# Nanobody variants against a LysM domain-containing protein

The target, a LysM domain-containing protein from Gammaproteobacteria: MQNSNTSQQKISHIVKSGDTLWDIARKYKISTKQLAKWNGMAPGDMLHPGKTLVVWQESGVTSGVTKKLTYTVRNGDSLSLIASKFNVKVSDIGKWNSLNTKRYLQPGQKLKLYVDVTRLNASS

The starting nanobody, numbered sequentially along its chain: QVQLVESGGRLVQTGGSLRLSCAASGDTFSIASMGWFRQAPGKEREFVAAIRWGPGRTYYADSVAGRFTISRDNAKNTVALQMNSLKPEDTAIYYCAAHVRISGDRYRYYWGQGTQVTVSS

Computed backbone of the complex, before any changes:
């Protein structure tokens, strides 16, 4: 019953040469045993470069019911305004959309947002 | 500390067979799996085959599945790679590897010096 109201994101991690399960588990802040279990492996198994590993990450950023939204940027929007509107962090929008230091949005630009629909009007 | 010594690499004709061997010594009780990687000139080292040390489960790269067989001899801490139906594309330096538990759930690779396999047309 541990999955009630818990939001999990499936991440596909492509193994690079030299990776160990331990290194990858640290990157995603999960245990090596858990990562191995999700992928039908033992912690001591050799990784194959190019293999795709499934990572399940419990959201520390969002909770409850997470819904993927596509938001179309309007005139006058900024990342701060959009983040406030959907009760998410600016850094998360950047992560989800591979945005870096560029702070100007183009009207009509589409952004992926992962929003907890149960907390849309919640403050911090 | 684990030391790995490969042997058996040589020149063979296309369609031929070859058996590589790798002996492990040192702290072998910490070995979780052993296997083989290979590296052709100008290419990155790629996985070939592995065997889990305890239960003996084996794993193969798609490019060698059905042609290569990895096996082990626990009494001698030795793994072998039987390579059948060899192709020129199998030409490479073959490296024995051990995936060794160093603490908790942290593991490290140890490598042999490599043994050259050359498959002529």
């Amino acid at each position: 019953m541990q999955n009630s109201n818990t939001s999990q994101q499936k991440i596909s991690h492509i193994v690079k040469s030299g990776d160990t399960l331990w290194d990858i588990a640290r990157k995603y802040k999960i245990s090596t045993k858990q990562l191995a279990k999700w992928n039908g492996m033992a912690p001591g198994d050799m990784l194959h470069p190019g293999k795709t590993l499934v990572v399940w990450q419990e959201s520390g950023v969002t909770s409850g019911v997470t819904k993927k939204l596509t938001y179309t940027v309007r005139n006058g929007d900024s990342l701060s305004l959009i983040a406030s509107k959907f009760n998410v962090k600016v850094s998360d929008i950047g992560k989800w959309n591979s945005l870096n230091t560029k702070r100007y949005l183009q009207p009509g630009q589409k952004l992926k947002l992962y929003v907890d629909v149960t907390r849309l009007n919640a403050s911090s | 500390q684990v030391q790995l010594v490969e042997s058996g690499g040589r020149l063979v004709q296309t369609g031929g067979s070859l058996r590589l061997s790798c002996a492990a010594s040192g702290d072998t009780f910490s070995i979780a799996s052993m296997g083989w990687f290979r590296q052709a000139p100008g290419k990155e080292r790629e996985f070939v085959a592995a065997i889990r040390w305890g239960p003996g489960r084996t794993y193969y790269a798609d490019s060698v599945a059905g042609r290569f067989t990895i096996s082990r001899d626990n009494a001698k801490n030795t793994v072998a790679l039987q390579m059948n139906s060899l192709k020129p594309e199998d030409t490479a330096i073959y490296y024995c590897a051990a995936h060794v538990r160093i603490s908790g759930d942290r593991y490290r690779y140890y490598w042999g010096q490599g043994t050259q396999v050359t498959v002529s047309s």

Every structure and outcome here was computed, and none was checked by experiment.

## The binder's CDR2 and CDR3 loops

The first variant combined R57K in CDR2 with A98L and Y109Q in CDR3, and predicted affinity fell. Neither it nor the starting design settled into a reliable position on the target, so we had no trustworthy contacts to explain the drop.

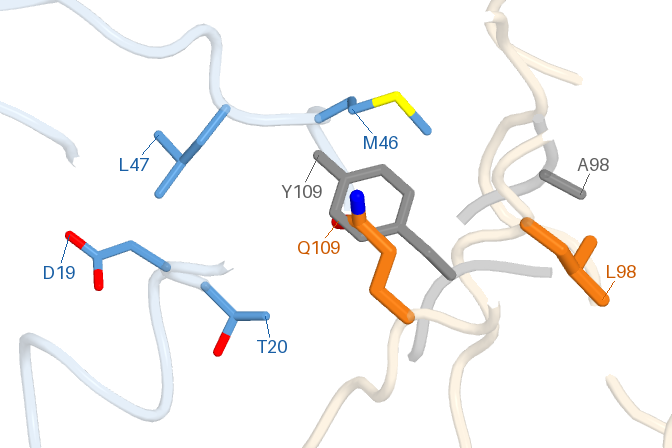
Y109Q and A98L near target D19, T20, M46 and L47, with old side chains in gray, new ones in orange and target residues in blue. The close-ups each come from a single predicted structure, whose polar contacts are dashed; only those that persist from model to model count as bonds in the text.

Next came A98V and H99K, neighbors in CDR3, which together were predicted to be harmful. They added a branched side chain and a positive charge, but the binding mode remained uncertain and the cause unclear.

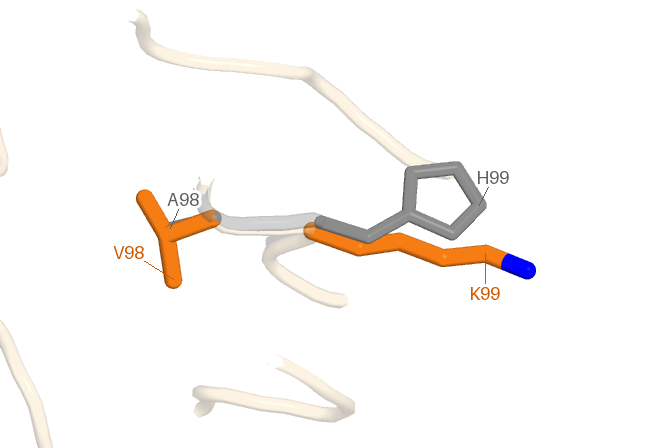
H99K and A98V, with the old binder laid onto the new pose and no target residue close enough to draw.

With Y59T in CDR2 and Y109K in CDR3, predicted affinity fell again. Two aromatic rings were gone, though without a dependable complex we could not say what either had done. The starting design remained the running best.

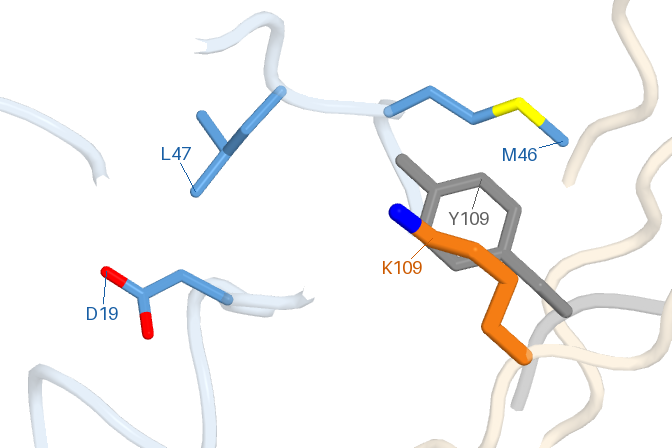
Y109K beside target D19, M46 and L47.

The pair H99N and I102L, both in CDR3, was predicted to be highly advantageous. A well-defined complex now appeared. The binder's N99 hydrogen-bonded to the backbone of target G44 and rested against target M46, while its L102 made no lasting contact.

Asparagine's short, neutral amide is well suited to pairing with exposed loop backbone. That made N99 the likelier contributor, although L102 might have helped shape CDR3. Both changes were carried forward into the new running best.

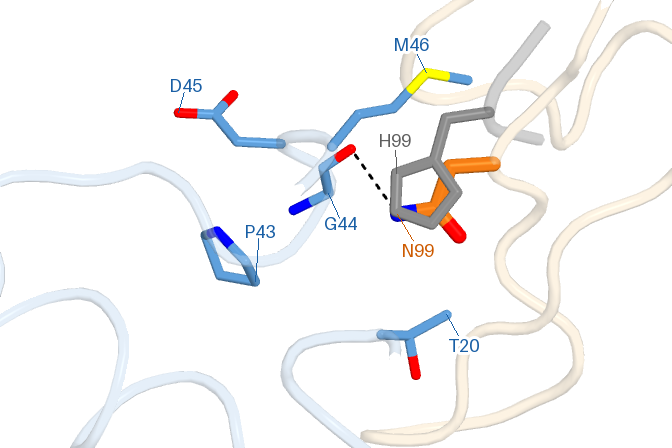
H99N among target T20, P43, G44, D45 and M46.

## Around the target's P43 to H48 loop

We then saw S33I and G35D in CDR1, together with R57Y in CDR2, and predicted affinity fell steeply. The binder's S33 had hydrogen-bonded to the backbone of target G44, its G35 had just grazed target M46, and its R57 had no regular partner. After the changes, the complex could no longer be placed reliably.

Isoleucine has no hydroxyl to make serine's bond, and aspartate may have brought an unwelcome charge close to the methionine. Either could have contributed, and the variant was set aside.

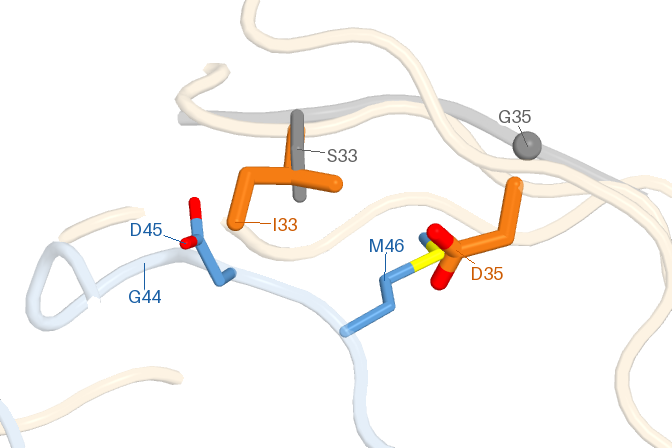
S33I and G35D near target G44, D45 and M46, with the variant laid onto the earlier design's pose.

A single CDR3 change, Y107R, was predicted to be severely damaging. The tyrosine had lain against target W22, T32, P43 and G44, spanning helix and loop. With arginine there, no convincing binding mode remained. This patch probably needed a broad, rigid ring, which a flexible, charged chain could not replace, so Y107 stayed.

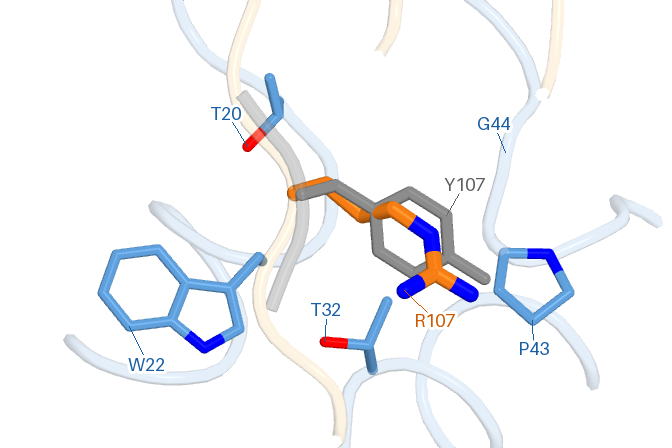
Y107R with target T20, W22, T32, P43 and G44.

Y59D, alone in CDR2, was predicted to be very helpful. The tyrosine had leaned on target D45 and M46 and hydrogen-bonded to the M46 backbone. Aspartate gave up those contacts for a hydrogen bond to target H48, while the binder's framework residue F47 came into contact with M46.

A carboxylate is a good acceptor for a histidine's ring NH, and the smaller side chain may also have let the framework settle closer. Here, giving up an aromatic contact for a well-matched polar one appeared to pay. D59 joined the running best.

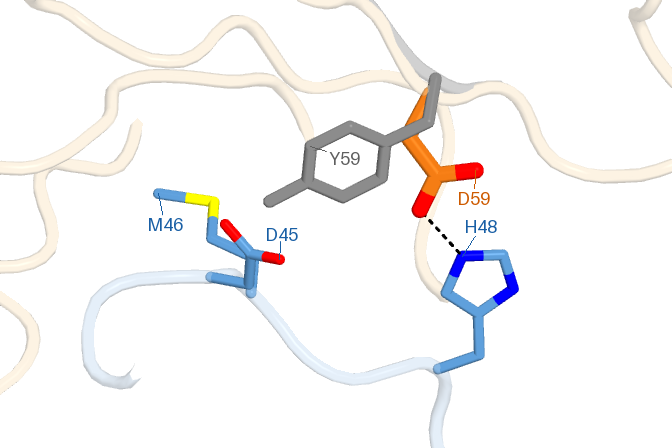
Y59D beside target D45, M46 and H48.

Predicted affinity rose further with R52L and G54S in CDR2 and G104D in CDR3. The binder's R52 had formed a salt bridge with target D45. Leucine instead nestled against target A42, G44 and D45, and the binder's R57 took over the salt bridge. Positions 54 and 104 had no consistent target contact before or after.

Elsewhere, the binder's D105 gained a hydrogen bond to the backbone of target K33, and its A32 lost contact with target G44. The handover between arginines plausibly added nonpolar packing while keeping the charge paired, but no change was tested alone. All three entered the running best.

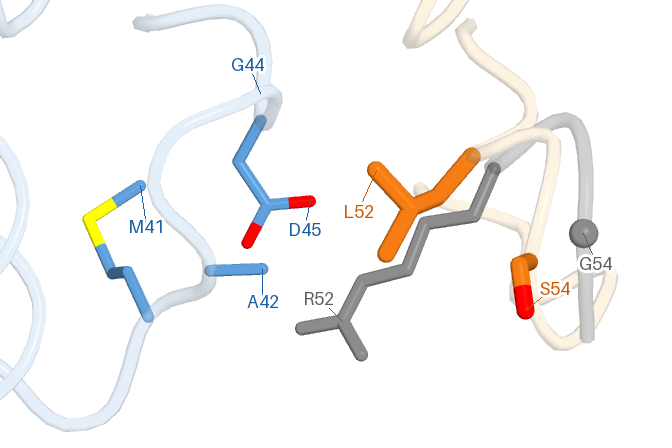
R52L and G54S near target M41, A42, G44 and D45.

The combination of D59Y in CDR2 with N99D and R106H in CDR3 was predicted to be very harmful. The binder's D59 had bonded to target H48, and its R106 had lain against target W22. Its N99 had touched target M46 and hydrogen-bonded to the backbone of G44 and D45. The variant had no dependable placement at all.

Restoring tyrosine undid an earlier gain. In addition, aspartate at 99 could not donate hydrogen bonds as asparagine does, and it would have put a negative charge near target D45. Both were reasonable suspects, and we could not clear R106H either.

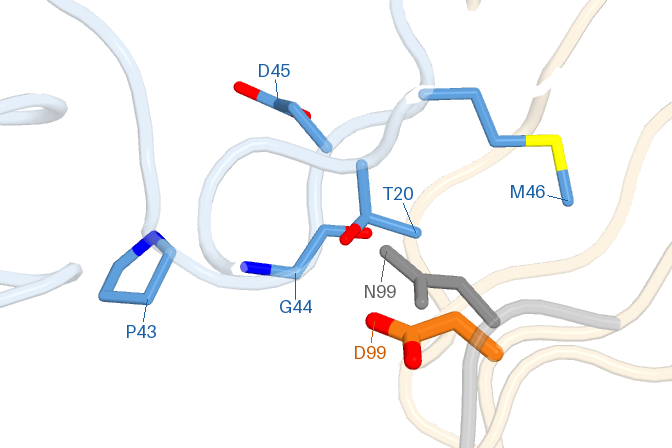
N99D among target T20, P43, G44, D45 and M46, with the variant laid onto the earlier design's pose.

Two CDR2 changes, R57Y and D59L, brought a large fall in predicted affinity. The salt bridge to target D45 and the hydrogen bond to target H48 both vanished. Tyrosine found no stable partner, and leucine only brushed target M46.

The losses spread, too: the binder's F37 and A97 came away from M46, and its L52 from target A42. The two charged residues may therefore have held this face in register for the surrounding packing. The running best kept both.

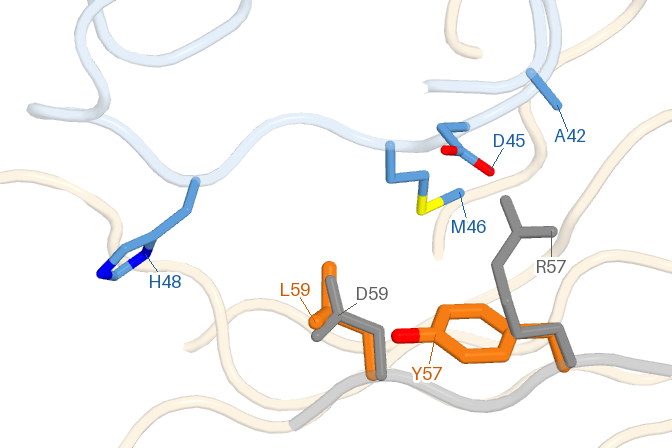
R57Y and D59L with target A42, D45, M46 and H48.

## CDR3 against the target's G18 to K33 region

R106K with Y109F was predicted to be tolerated, leaving the design about level with the running best. Lysine lay against target W22 as arginine had. Phenylalanine kept the tyrosine's packing on target G18, T20 and M46, but lost its contact with D19 and its hydrogen bonds to the D19 and L47 backbone.

Meanwhile, the binder's Y107 picked up target T20 and W22, its W111 reached target G18, and its N99 lost contact with M46. The ring at 109 seemed to matter more than the hydroxyl, though the new packing may have masked a loss. The running best was unchanged.

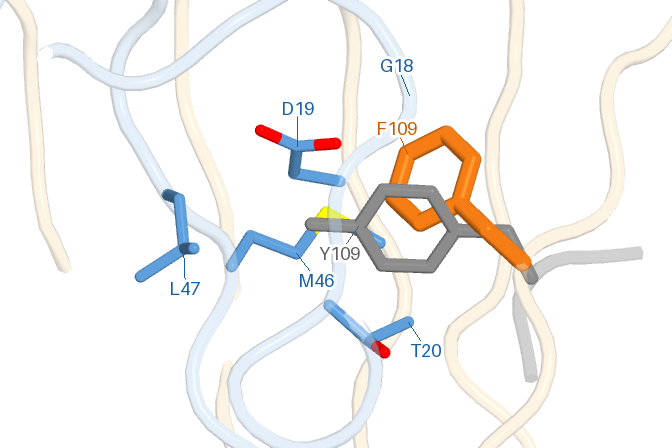
Y109F beside target G18, D19, T20, M46 and L47.

For A97S, D105S and Y109R, all in CDR3, predicted affinity fell. Serine at 97 scarcely reached target M46, against which alanine had fitted. The binder's D105 had touched target S31 and T32, with hydrogen bonds to the T32 side chain and the backbone of T32 and K33. Serine there kept only the bond from its own backbone to T32.

Arginine at 109 still touched target G18 and M46 and bonded to the D19 backbone, but lost T20 and L47. The binder's Y107 again gained target T20 and W22, evidently not enough to offset weaker contacts at all three changed sites.

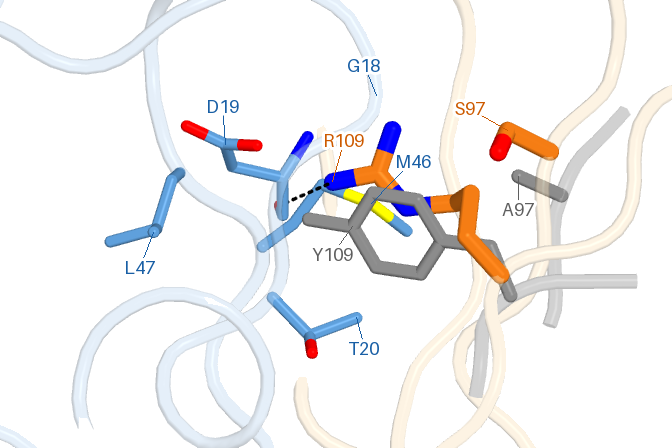
Y109R and A97S near target G18, D19, T20, M46 and L47.

Then came L52F in CDR2 with A98S and Y109G in CDR3, a set predicted to be badly damaging. The binder's L52 had fitted against target A42, G44 and D45, its A98 had skimmed M46, and its Y109 had bridged the G18 and M46 loops. No reliable complex survived.

Glycine removed that whole bridging side chain and probably made CDR3 more flexible. The bulkier phenylalanine might also have crowded the target loop, so we could not blame one change.

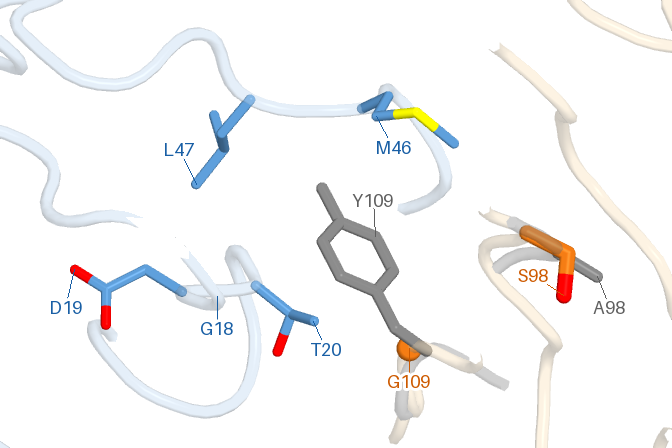
Y109G and A98S with target G18, D19, T20, M46 and L47.

With D105L and R106I in CDR3, predicted affinity fell sharply. Leucine kept the bond from its backbone to target T32, but lost aspartate's other contacts with S31, T32 and K33 and touched target L69 instead. Isoleucine still met target W22 and added F86. These new hydrophobic contacts apparently could not make up for the lost polar ones.

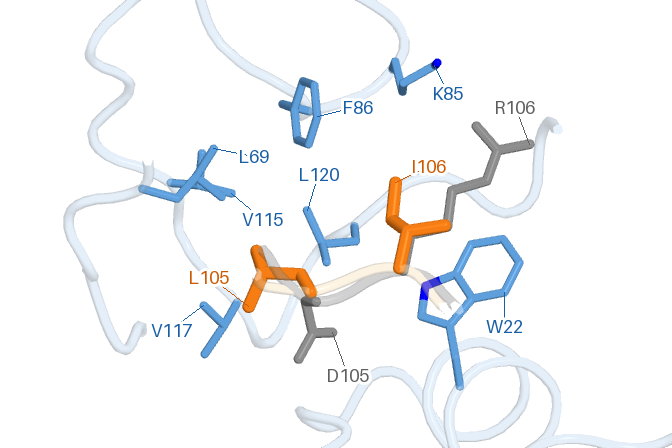
D105L and R106I near target W22, L69, K85 and F86, with the old binder laid onto the new pose.

D105I, R106G and R108N, again in CDR3, were predicted to be strongly harmful. Isoleucine retained only its backbone's bond to target T32, and glycine hardly reached target W22. Position 108 made marginal contact with target T20 both before and after.

Serine, leucine and isoleucine at 105 had all lost the same hydrogen bonds. That suggested a role for the carboxylate, which can accept bonds from backbone NH groups at the start of a helix, although each replacement came with other changes.

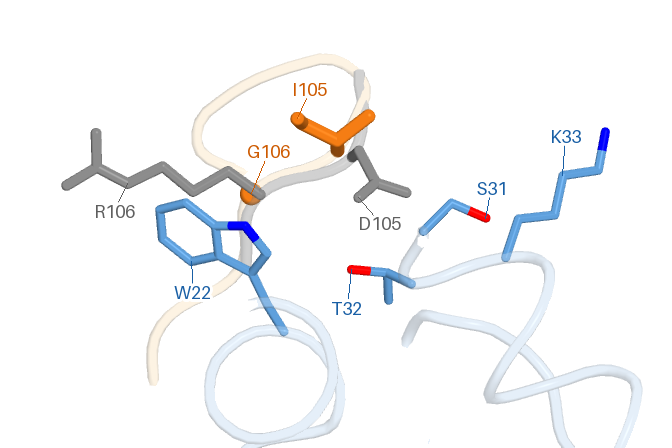
D105I and R106G beside target W22, S31, T32 and K33.

## The whole interface

The best design overall carried R52L, G54S, Y59D, H99N, I102L and G104D. Its predicted affinity was far above that of the start, and its interface was modelled with confidence.

Its sequence: QVQLVESGGRLVQTGGSLRLSCAASGDTFSIASMGWFRQAPGKEREFVAAILWSPGRTDYADSVAGRFTISRDNAKNTVALQMNSLKPEDTAIYYCAANVRLSDDRYRYYWGQGTQVTVSS

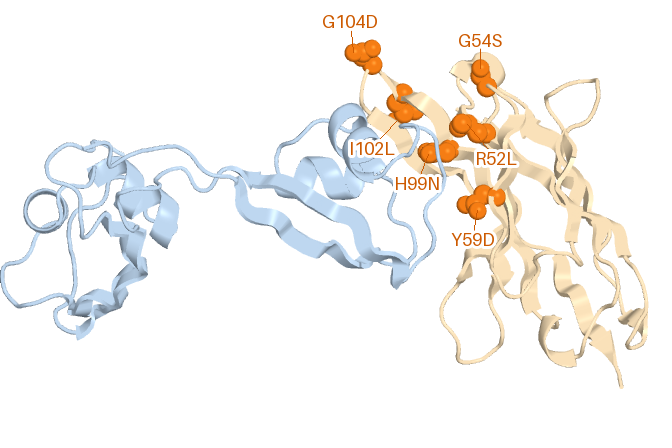
The final complex, with the target in pale blue, the binder in pale orange and side chains that differ from the start as orange spheres.

So what did this target want? The predictions favored a nonpolar cradle for target M46, supplied by the binder's F37, A50, A97 and Y109. Around it, they favored small hydrogen-bonding residues facing the target's G44 and D45 backbone, here S33 and N99, with the binder's L52 packed alongside. The binder's R57 answered the charge of target D45, while its D59 bonded to target H48 and its F47 rested against that histidine.

In CDR3, they favored aspartate at 105 for target T32 and K33, and a long, basic side chain at 106 against target W22. They also favored aromatic rings at 107 and 109, with phenylalanine tolerated at 109 alongside R106K.

The clearest things to avoid were arginine at 107 and a return to tyrosine at 59. On the less direct evidence of combined changes, the predictions also disfavored losing the ring at 109, placing charges at 35 or 99, and trading the polar side chains at 33, 57, 59 or 105 for hydrophobic bulk.